The target is a DUF4892 domain-containing protein from Halieaceae, and the sequence shown may be a single domain of it.

Target sequence: MNYPLSLRALMASLLLLLSASSSGSEAAASEQSSAGPLLKIILELDGFPHAEQVQYSSETVLDYEVGLGAMQKQMGDWQFKRSERLDADVLRYTWQIIDGFTSSELYDNLLKQVEQLPQSERLFICEARACGNGAQWANRVFRQRLLYGRADAQRYAVYRVNTEPGYWLLAYASARSADRQYLHVELLRLAPQLEE

Starting design, a 79-residue minibinder: MLTVEEFFRLQAEAIKQAYRRFLEEHGPPSEAIFEAFLDIWFERFAAVWKIYAGRPLTPEERERYRREFAERLRRLLAA

Structure prediction before any mutation:
């Protein structure tokens, strides 16, 4: 009678399958990217119906100057009070905020979500006149005239997520009227150090 | 891992808005219009994927993901 032997063979095969499946390595691998939470925040904002994407780009940049201070005129030249230079892969999004929502509301919500991430660190924040010249932020820093707005409406923040690799997030909000409100976000994935 | 399915879940409204503008600029729906739009949005997915994964897609991965992306895009734009 083969019935009892078939059950024992089936149970042995099941034990082997259970041992193989206990690793859980595939689930862990799918959750290992430290970029996942940042990308989810950005992509959910991009999917928000009242945030209309008006600019997008991606590129690899070398020696990219990230402002950590006000945009101000010094010695005849416009420059950041402080900055850091990075090699990175960059994603850039610019949204127009529509339908009665404001750029400051979406900016505040974005910052709240980023600040809740593990290992996040705010490197700089400014608002209004403390950010410096808005025309220079729009035209020189971000090279998007759409971002020009009232000085009292400016919001800018920079975050670093201290993982390996490192990530930086920049956010700039502006408004010049109720229907001209904008949010610009950059996600930087830092390049590895020099190869040996 | 950032899948094509997850990307579409997060980006459905952005893609639909972009498609409406694309048609306004380039003409009514056609296979040529679809392929041009697909090329643009697949490259956006690939750029986001590169940030997520820390490396570019391989040629084999690009072909496989592009097929899945195209199938989902057709369903999204048909609705």
């Amino acid at each position: 009678m083969n019935y009892p032997l078939s059950l024992r063979a089936l149970m042995a095969s099941l034990l082997l399958l259970l041992s193989a499946s206990s690793s859980g390595s595939e689930a862990a691998a799918s959750e290992q990217s430290s970029a996942g939470p940042l990308l989810k925040i950005i992509l959910e904002l991009d999917g928000f119906p009242h945030a209309e994407q008006v600019q997008y780009s991606s590129e690899t940049v070398l020696d990219y100057e990230v402002g950590l201070g006000a945009m101000q005129k010094q010695m005849g030249d416009w420059q950041f009070k402080r900055s850091e230079r990075l090699d990175a892969d960059v994603l850039r999004y610019t949204w127009q905020i529509i339908d009665g929502f404001t750029s400051s509301e979406l900016y505040d919500n974005l910052l709240k979500q980023v600040e809740q991430l593990p290992q996040s660190e705010r490197l700089f924040i400014c608002e209004a006149r403390a950010c410096g010249n808005g025309a220079q932020w729009a035209n020189r820093v971000f090279r998007q005239r759409l971002l020009y707005g009232r000085a009292d409406a400016q919001r800018y923040a920079v975050y670093r997520v201290n993982t390996e690799p490192g990530y930086w997030l920049l956010a700039y909000a502006s408004a010049r009227s109720a229907d001209r409100q904008y949010l610009h976000v950059e996600l930087l994935r830092l390049a590895p150090q020099l190869e040996e | 891992m950032l899948t094509v399915e997850e990307f579409f879940r997060l980006q459905a409204e952005a893609i639909k808005q972009a498609y409406r503008r694309f048609l306004e600029e380039h003409g009514p729906p056609s296979e040529a219009i679809f392929e041009a739009f697909l090329d643009i949005w697949f490259e956006r997915f690939a750029a986001v994927w590169k940030i997520y994964a820390g490396r570019p897609l391989t040629p084999e991965e690009r072909e496989r993901y592009r097929r899945e992306f195209a199938e989902r895009l057709r369903r999204l734009l048909a609705a």

The site spans a helical stretch of the target, including L39, L43 and D46, the loop at F48 and P49, and strands carrying E52, Q53, Y56, D89, L91, L187 and R189. The binder meets it mainly with its first two helices. All structures and binding effects described here come from computation, not experiment.

## Round 1: Q17R and A47G

With Q17R in helix 1 and A47G in helix 2, the design is superior to the start by the score. Binder Q17 only grazes target P49 and E52, whereas arginine packs against P49 and hydrogen-bonds to the backbone of target G47 and F48. Its long side chain, rich in hydrogen-bond donors, suits exposed backbone carbonyls.

Binder position 47 stays in faint contact with target Y56, S58 and L91. Nearby, binder R44 and I51 gain backbone hydrogen bonds to target Y56 and R189, respectively, perhaps because glycine lets the helix settle closer. Neither substitution can be credited alone, and both carry forward in the current lead.

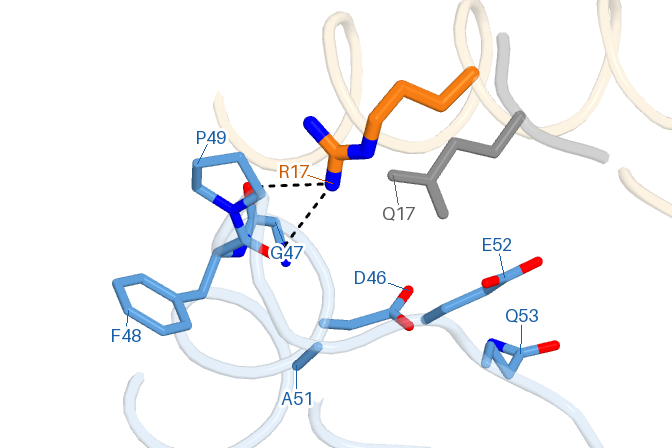
Q17R near target G47, F48 and P49, with the old side chain in gray, the new one in orange and target residues in blue. The close-ups each come from a single predicted structure, whose polar contacts are dashed; only those that persist from model to model count as bonds in the text.

## Round 2: V48L and I51V

Predicted affinity decreases when helix 2 takes V48L and I51V. Leucine at binder position 48 meets the same target leucines as valine: L39, L43 and L91. The shorter valine at 51 keeps target L91, L187 and the backbone hydrogen bond to R189, but no longer reaches L39 or D89. Lost packing at 51 or crowding at 48 could be responsible, and both substitutions are dropped.

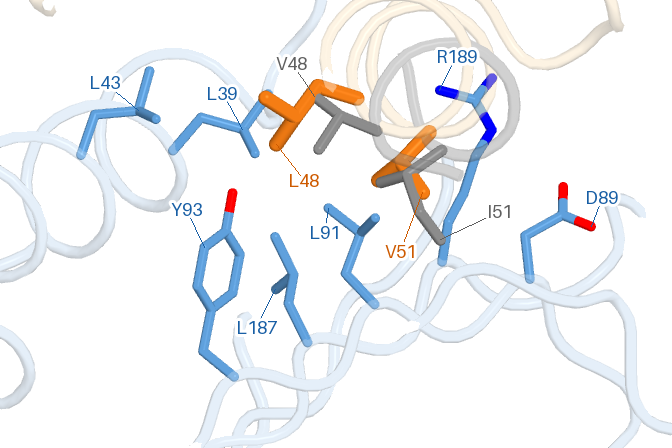
V48L and I51V among target L39, L43, D89, L91 and L187.

## Round 3: V48M

V48M alone is inferior to the current lead by the score. Methionine keeps valine's three leucine partners and extends to target I42 and Y93. Binder E43 and Q53-facing R44 also gain contacts with the target's strand, but binder R17 loses its hydrogen bond to target F48. A long, flexible side chain may fit this hydrophobic patch less well than compact valine, despite touching more of it. V48 stays.

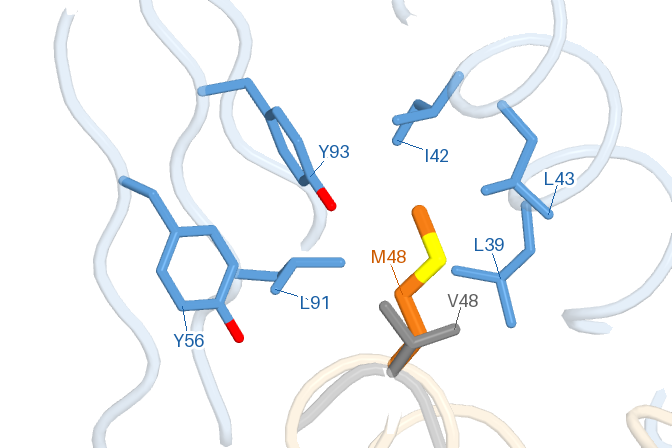
V48M beside target L39, I42, L43, L91 and Y93.

## Round 4: E43L and I51Y

Pairing E43L with I51Y in helix 2 decreases predicted affinity. Binder position 43 merely brushes target Y56 with either side chain. Tyrosine at 51 gives up target D89 and spreads onto A35, Y167, L188 and R189. The binder shifts, its V48 loses target L43, and its Y52 loses a backbone hydrogen bond to target S33. The ring may make room for itself at its neighbors' expense, though E43L could also contribute. Neither is kept.

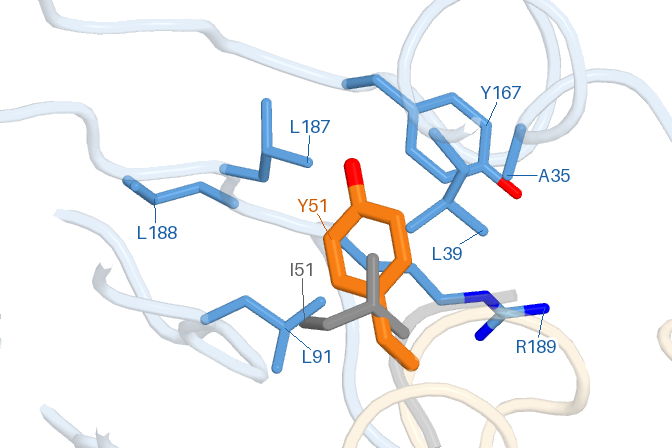
I51Y with target A35, L39, L91, Y167, L187 and R189.

## Round 5: G54L

G54L, in the loop after helix 2, is far inferior by the score. Glycine makes only glancing contact with target R189, while leucine packs on R189 and P165. The binder moves: its K50 gains a backbone hydrogen bond to R189, but its I51 loses its own, along with packing on target L187. Glycine can adopt backbone angles that other residues resist, which may be what this loop needs. G54 remains.

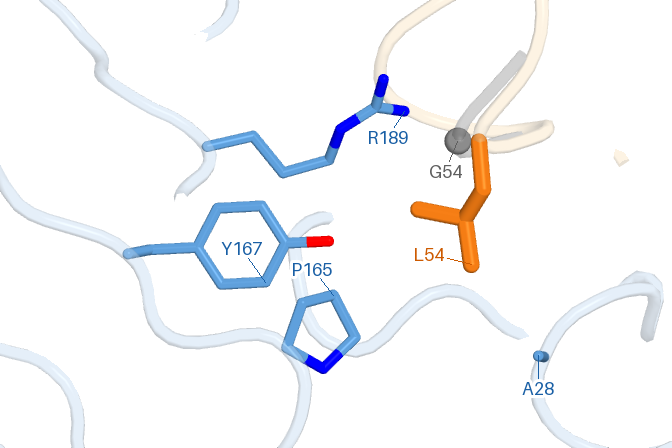
G54L next to target P165, Y167 and R189.

## Round 6: L10Y

Substituting L10Y in helix 1 decreases predicted affinity. In the current lead, this leucine rests on target L43. Tyrosine retains that contact and adds target K40 and E44, while binder V48 loses target L91. Extra contact with charged neighbors may be a poor exchange for hydrophobic packing, and leucine is retained.

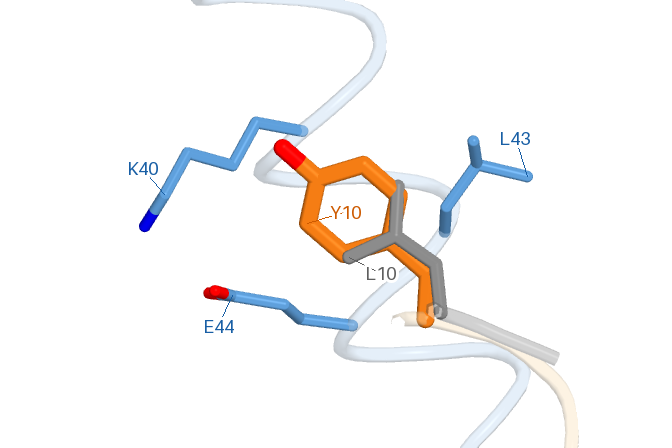
L10Y against target K40, L43 and E44.

## Round 7: G54Q

By the score, the loop substitution G54Q is inferior to the current lead. Unlike glycine, glutamine packs on target P165 and R189 and hydrogen-bonds to R189. The binder again shifts, losing the backbone hydrogen bond from its I51 to R189 and the packing of its R21 on target E52. With polar and nonpolar replacements both costly, the likely problem is having a side chain here at all. G54Q is discarded.

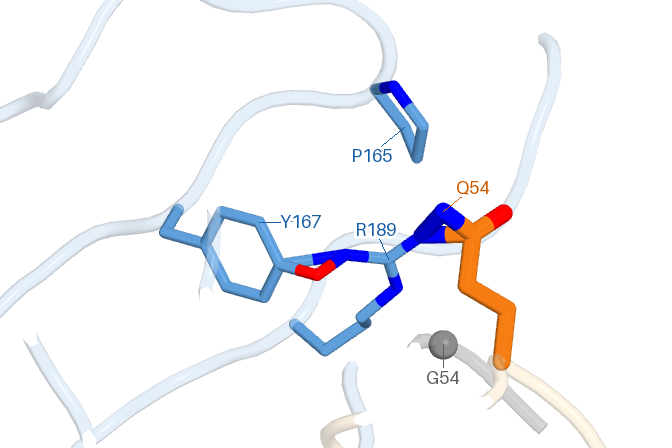
G54Q near target P165, Y167 and R189.

## Round 8: R44Q

R44Q in helix 2 increases predicted affinity. Glutamine does what arginine did, hydrogen-bonding to target Q53 and holding target Y56 through packing and a backbone hydrogen bond. The binder shifts, and its Q11 loses a hydrogen bond to the backbone of target L43.

These contacts do not explain the gain. One possibility is that a shorter, neutral side chain serves these uncharged partners with less cost in shedding water. R44Q joins Q17R and A47G in the current lead.

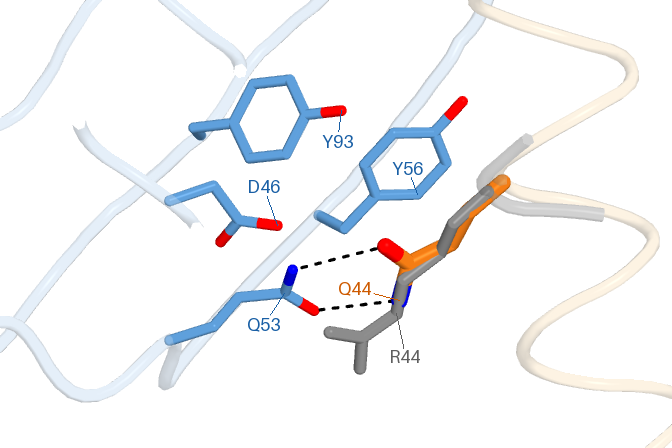
R44Q with target D46, Q53, Y56 and Y93.

## Round 9: R17M and V48A

Combining R17M in helix 1 with V48A in helix 2 leaves predicted affinity about unchanged. Methionine still packs on target P49 but cannot make arginine's hydrogen bonds to G47 and F48. Alanine has only faint contact with target L39, Y56 and L91, replacing valine's packing on the leucine patch.

As the binder shifts, its Q44 and I51 lose their backbone hydrogen bonds and its Q11 leaves target L43. Binder A14 gains target G47, and binder Y52 packs on and hydrogen-bonds to target S30, which may offset the losses. The current lead stands.

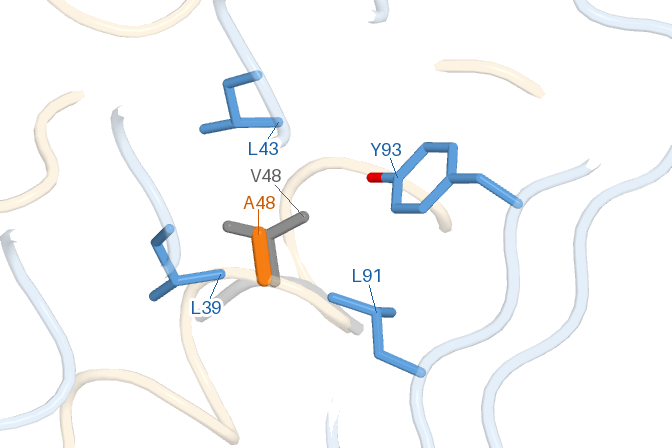
V48A facing target L39, L43, L91 and Y93.

## Round 10: G47F

The design with G47F in helix 2 is inferior by the score. Where glycine hardly meets the target, phenylalanine packs on target S58, E59, D89, V90 and L91. The binder shifts, and although helix 1 gains some contacts, its R17 loses target P49 and the hydrogen bond to F48, and its R21 stops packing on target E52. A large ring against these strands plausibly props the binder out of position. Glycine is kept.

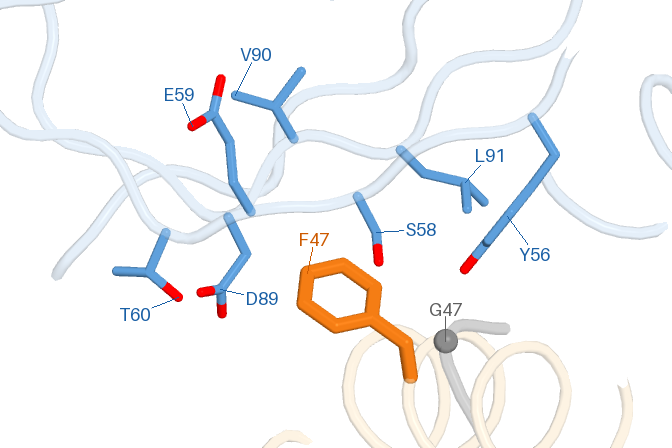
G47F over target S58, E59, D89, V90 and L91.

## Round 11: E6D

E6D in helix 1 is comparable to the current lead by the score. Glutamate packs on target L17, while aspartate, with the same charge and one carbon fewer, has no lasting contact. This peripheral interaction appears to contribute little, and the substitution is not adopted.

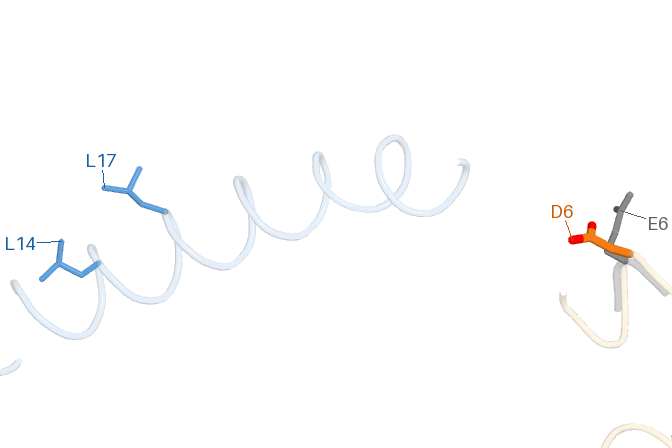
E6D near target L14 and L17.

## Round 12: I51L

Predicted affinity holds about level with I51L in helix 2. Leucine preserves isoleucine's packing on target L39, D89, L91 and L187, and packs on R189 in place of the backbone hydrogen bond. An aliphatic side chain of this size seems to suit the patch with either branching pattern. The current lead keeps I51.

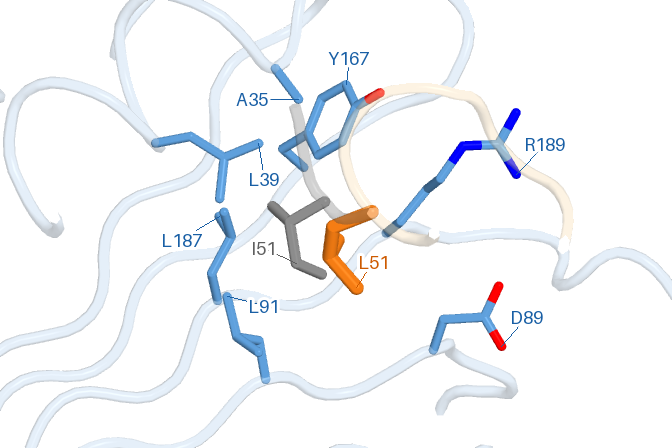
I51L among target L39, D89, L91, L187 and R189.

## Round 13: R9I

R9I in helix 1 makes no clear difference to the score. Neither arginine nor isoleucine keeps a contact with the target, which fits that result. Binder I51 loses its backbone hydrogen bond to target R189, so losing that bond is probably not enough to explain the G54 results. R9 stays.

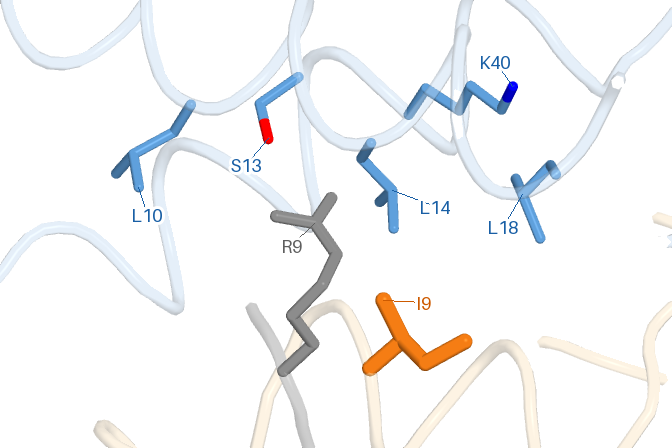
R9I with target L10, S13, L14, L18 and K40.

## Round 14: Q11D

With Q11D in helix 1, predicted affinity is essentially the same. Glutamine packs on target L43 and hydrogen-bonds to D46, whereas aspartate lies against D46, bringing like charges together. The binder shifts, its A14 and P56 gain packing on target D46 and Q193, respectively, and its I51 loses the bond to R189. The expected repulsion may be softened by solvent or offset by the new packing. Q11 is retained.

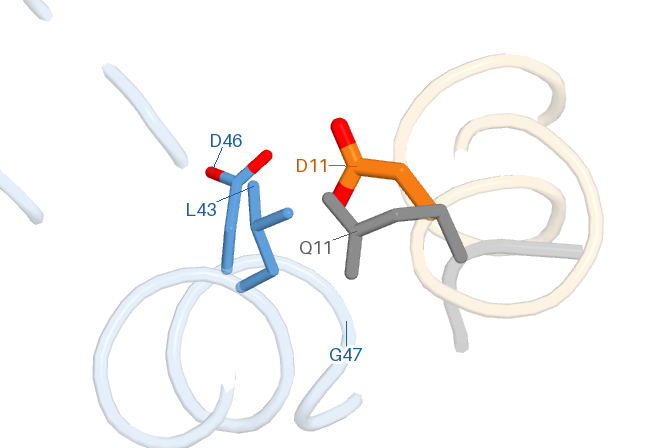
Q11D beside target L43, D46 and G47.

## Round 15: E6Y and Y52A

Together, E6Y in helix 1 and Y52A in helix 2 score on a par with the current lead. Tyrosine at 6 leaves target L17 and just grazes K40. Alanine at 52 gives up packing on target S33, G36 and L39 and the backbone hydrogen bond to S33, only skimming A35 and L39.

In the shifted complex, binder Q11 switches its hydrogen bond from target D46 to the L43 backbone, binder R17 loses its bond to target F48, and binder I51 loses target L187. The contacts do not explain why so many losses cost so little. Neither substitution carries forward.

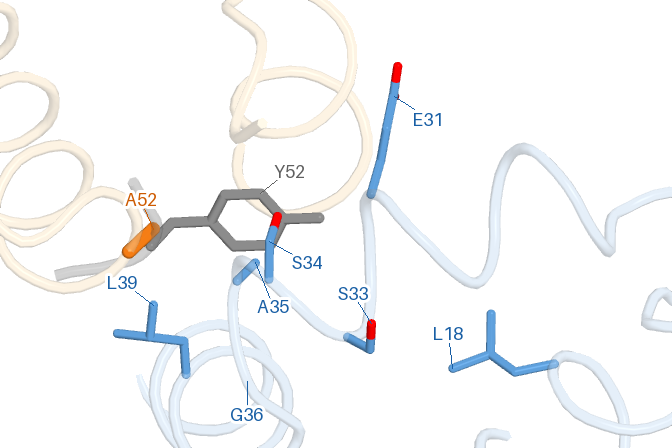
Y52A near target S33, A35, G36 and L39.

## Round 16: A14L and G54D

A14L in helix 1, together with G54D in the loop, decreases predicted affinity. Leucine packs on target D46 and G47, which alanine only brushes. Aspartate packs on target R189 and forms a salt bridge with it. As with G54L, the binder shifts and the backbone hydrogen bond to R189 passes from its I51 to its K50. The pattern points to the loss of glycine, although A14L is not tested separately. Both are dropped.

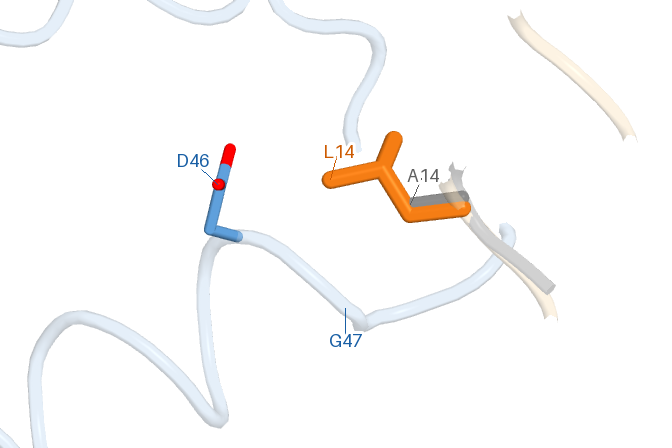
A14L against target D46 and G47.

## The final design

The best design is the one from round 8, carrying Q17R, R44Q and A47G. It is far superior to the start by the score, and its interface is predicted with confidence.

Final sequence: MLTVEEFFRLQAEAIKRAYRRFLEEHGPPSEAIFEAFLDIWFEQFAGVWKIYAGRPLTPEERERYRREFAERLRRLLAA

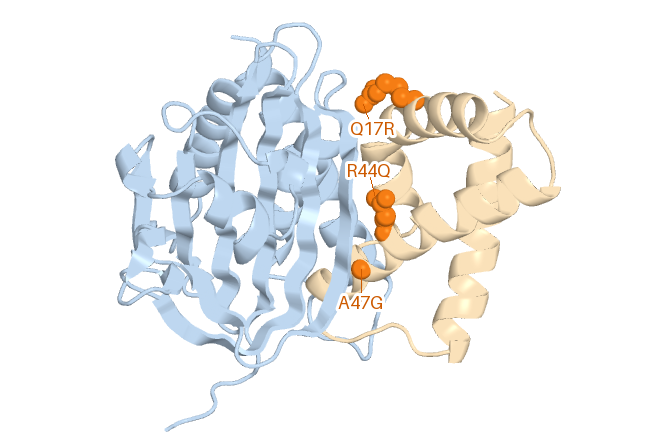
The final complex, with the target in pale blue, the binder in pale orange and side chains that differ from the start as orange spheres.

## What this target wants

The predictions favor moderate aliphatic side chains over the target's leucines L39, L43, L91 and L187: leucine at binder position 10, valine at 48, and isoleucine or leucine at 51. Designs with larger residues at these positions are inferior by the score, even when they touch more of the target.

Around that patch, the favored design uses polar side chains. Binder Q44 meets target Q53 and Y56, and is the only substitution shown to increase predicted affinity on its own. Binder R17 reaches the target backbone at G47 and F48, though its benefit is seen only alongside A47G. Binder R21 and K50 form salt bridges with target E52 and D89, and neither is varied. Binder positions 6, 9 and 11 tolerate the replacements tried, as does 52 within a pair.

The predictions also favor glycine at binder positions 47 and 54. They argue against a bulky ring at 47 and, most consistently, against a side chain at 54, even one that offers target R189 a hydrogen bond or salt bridge.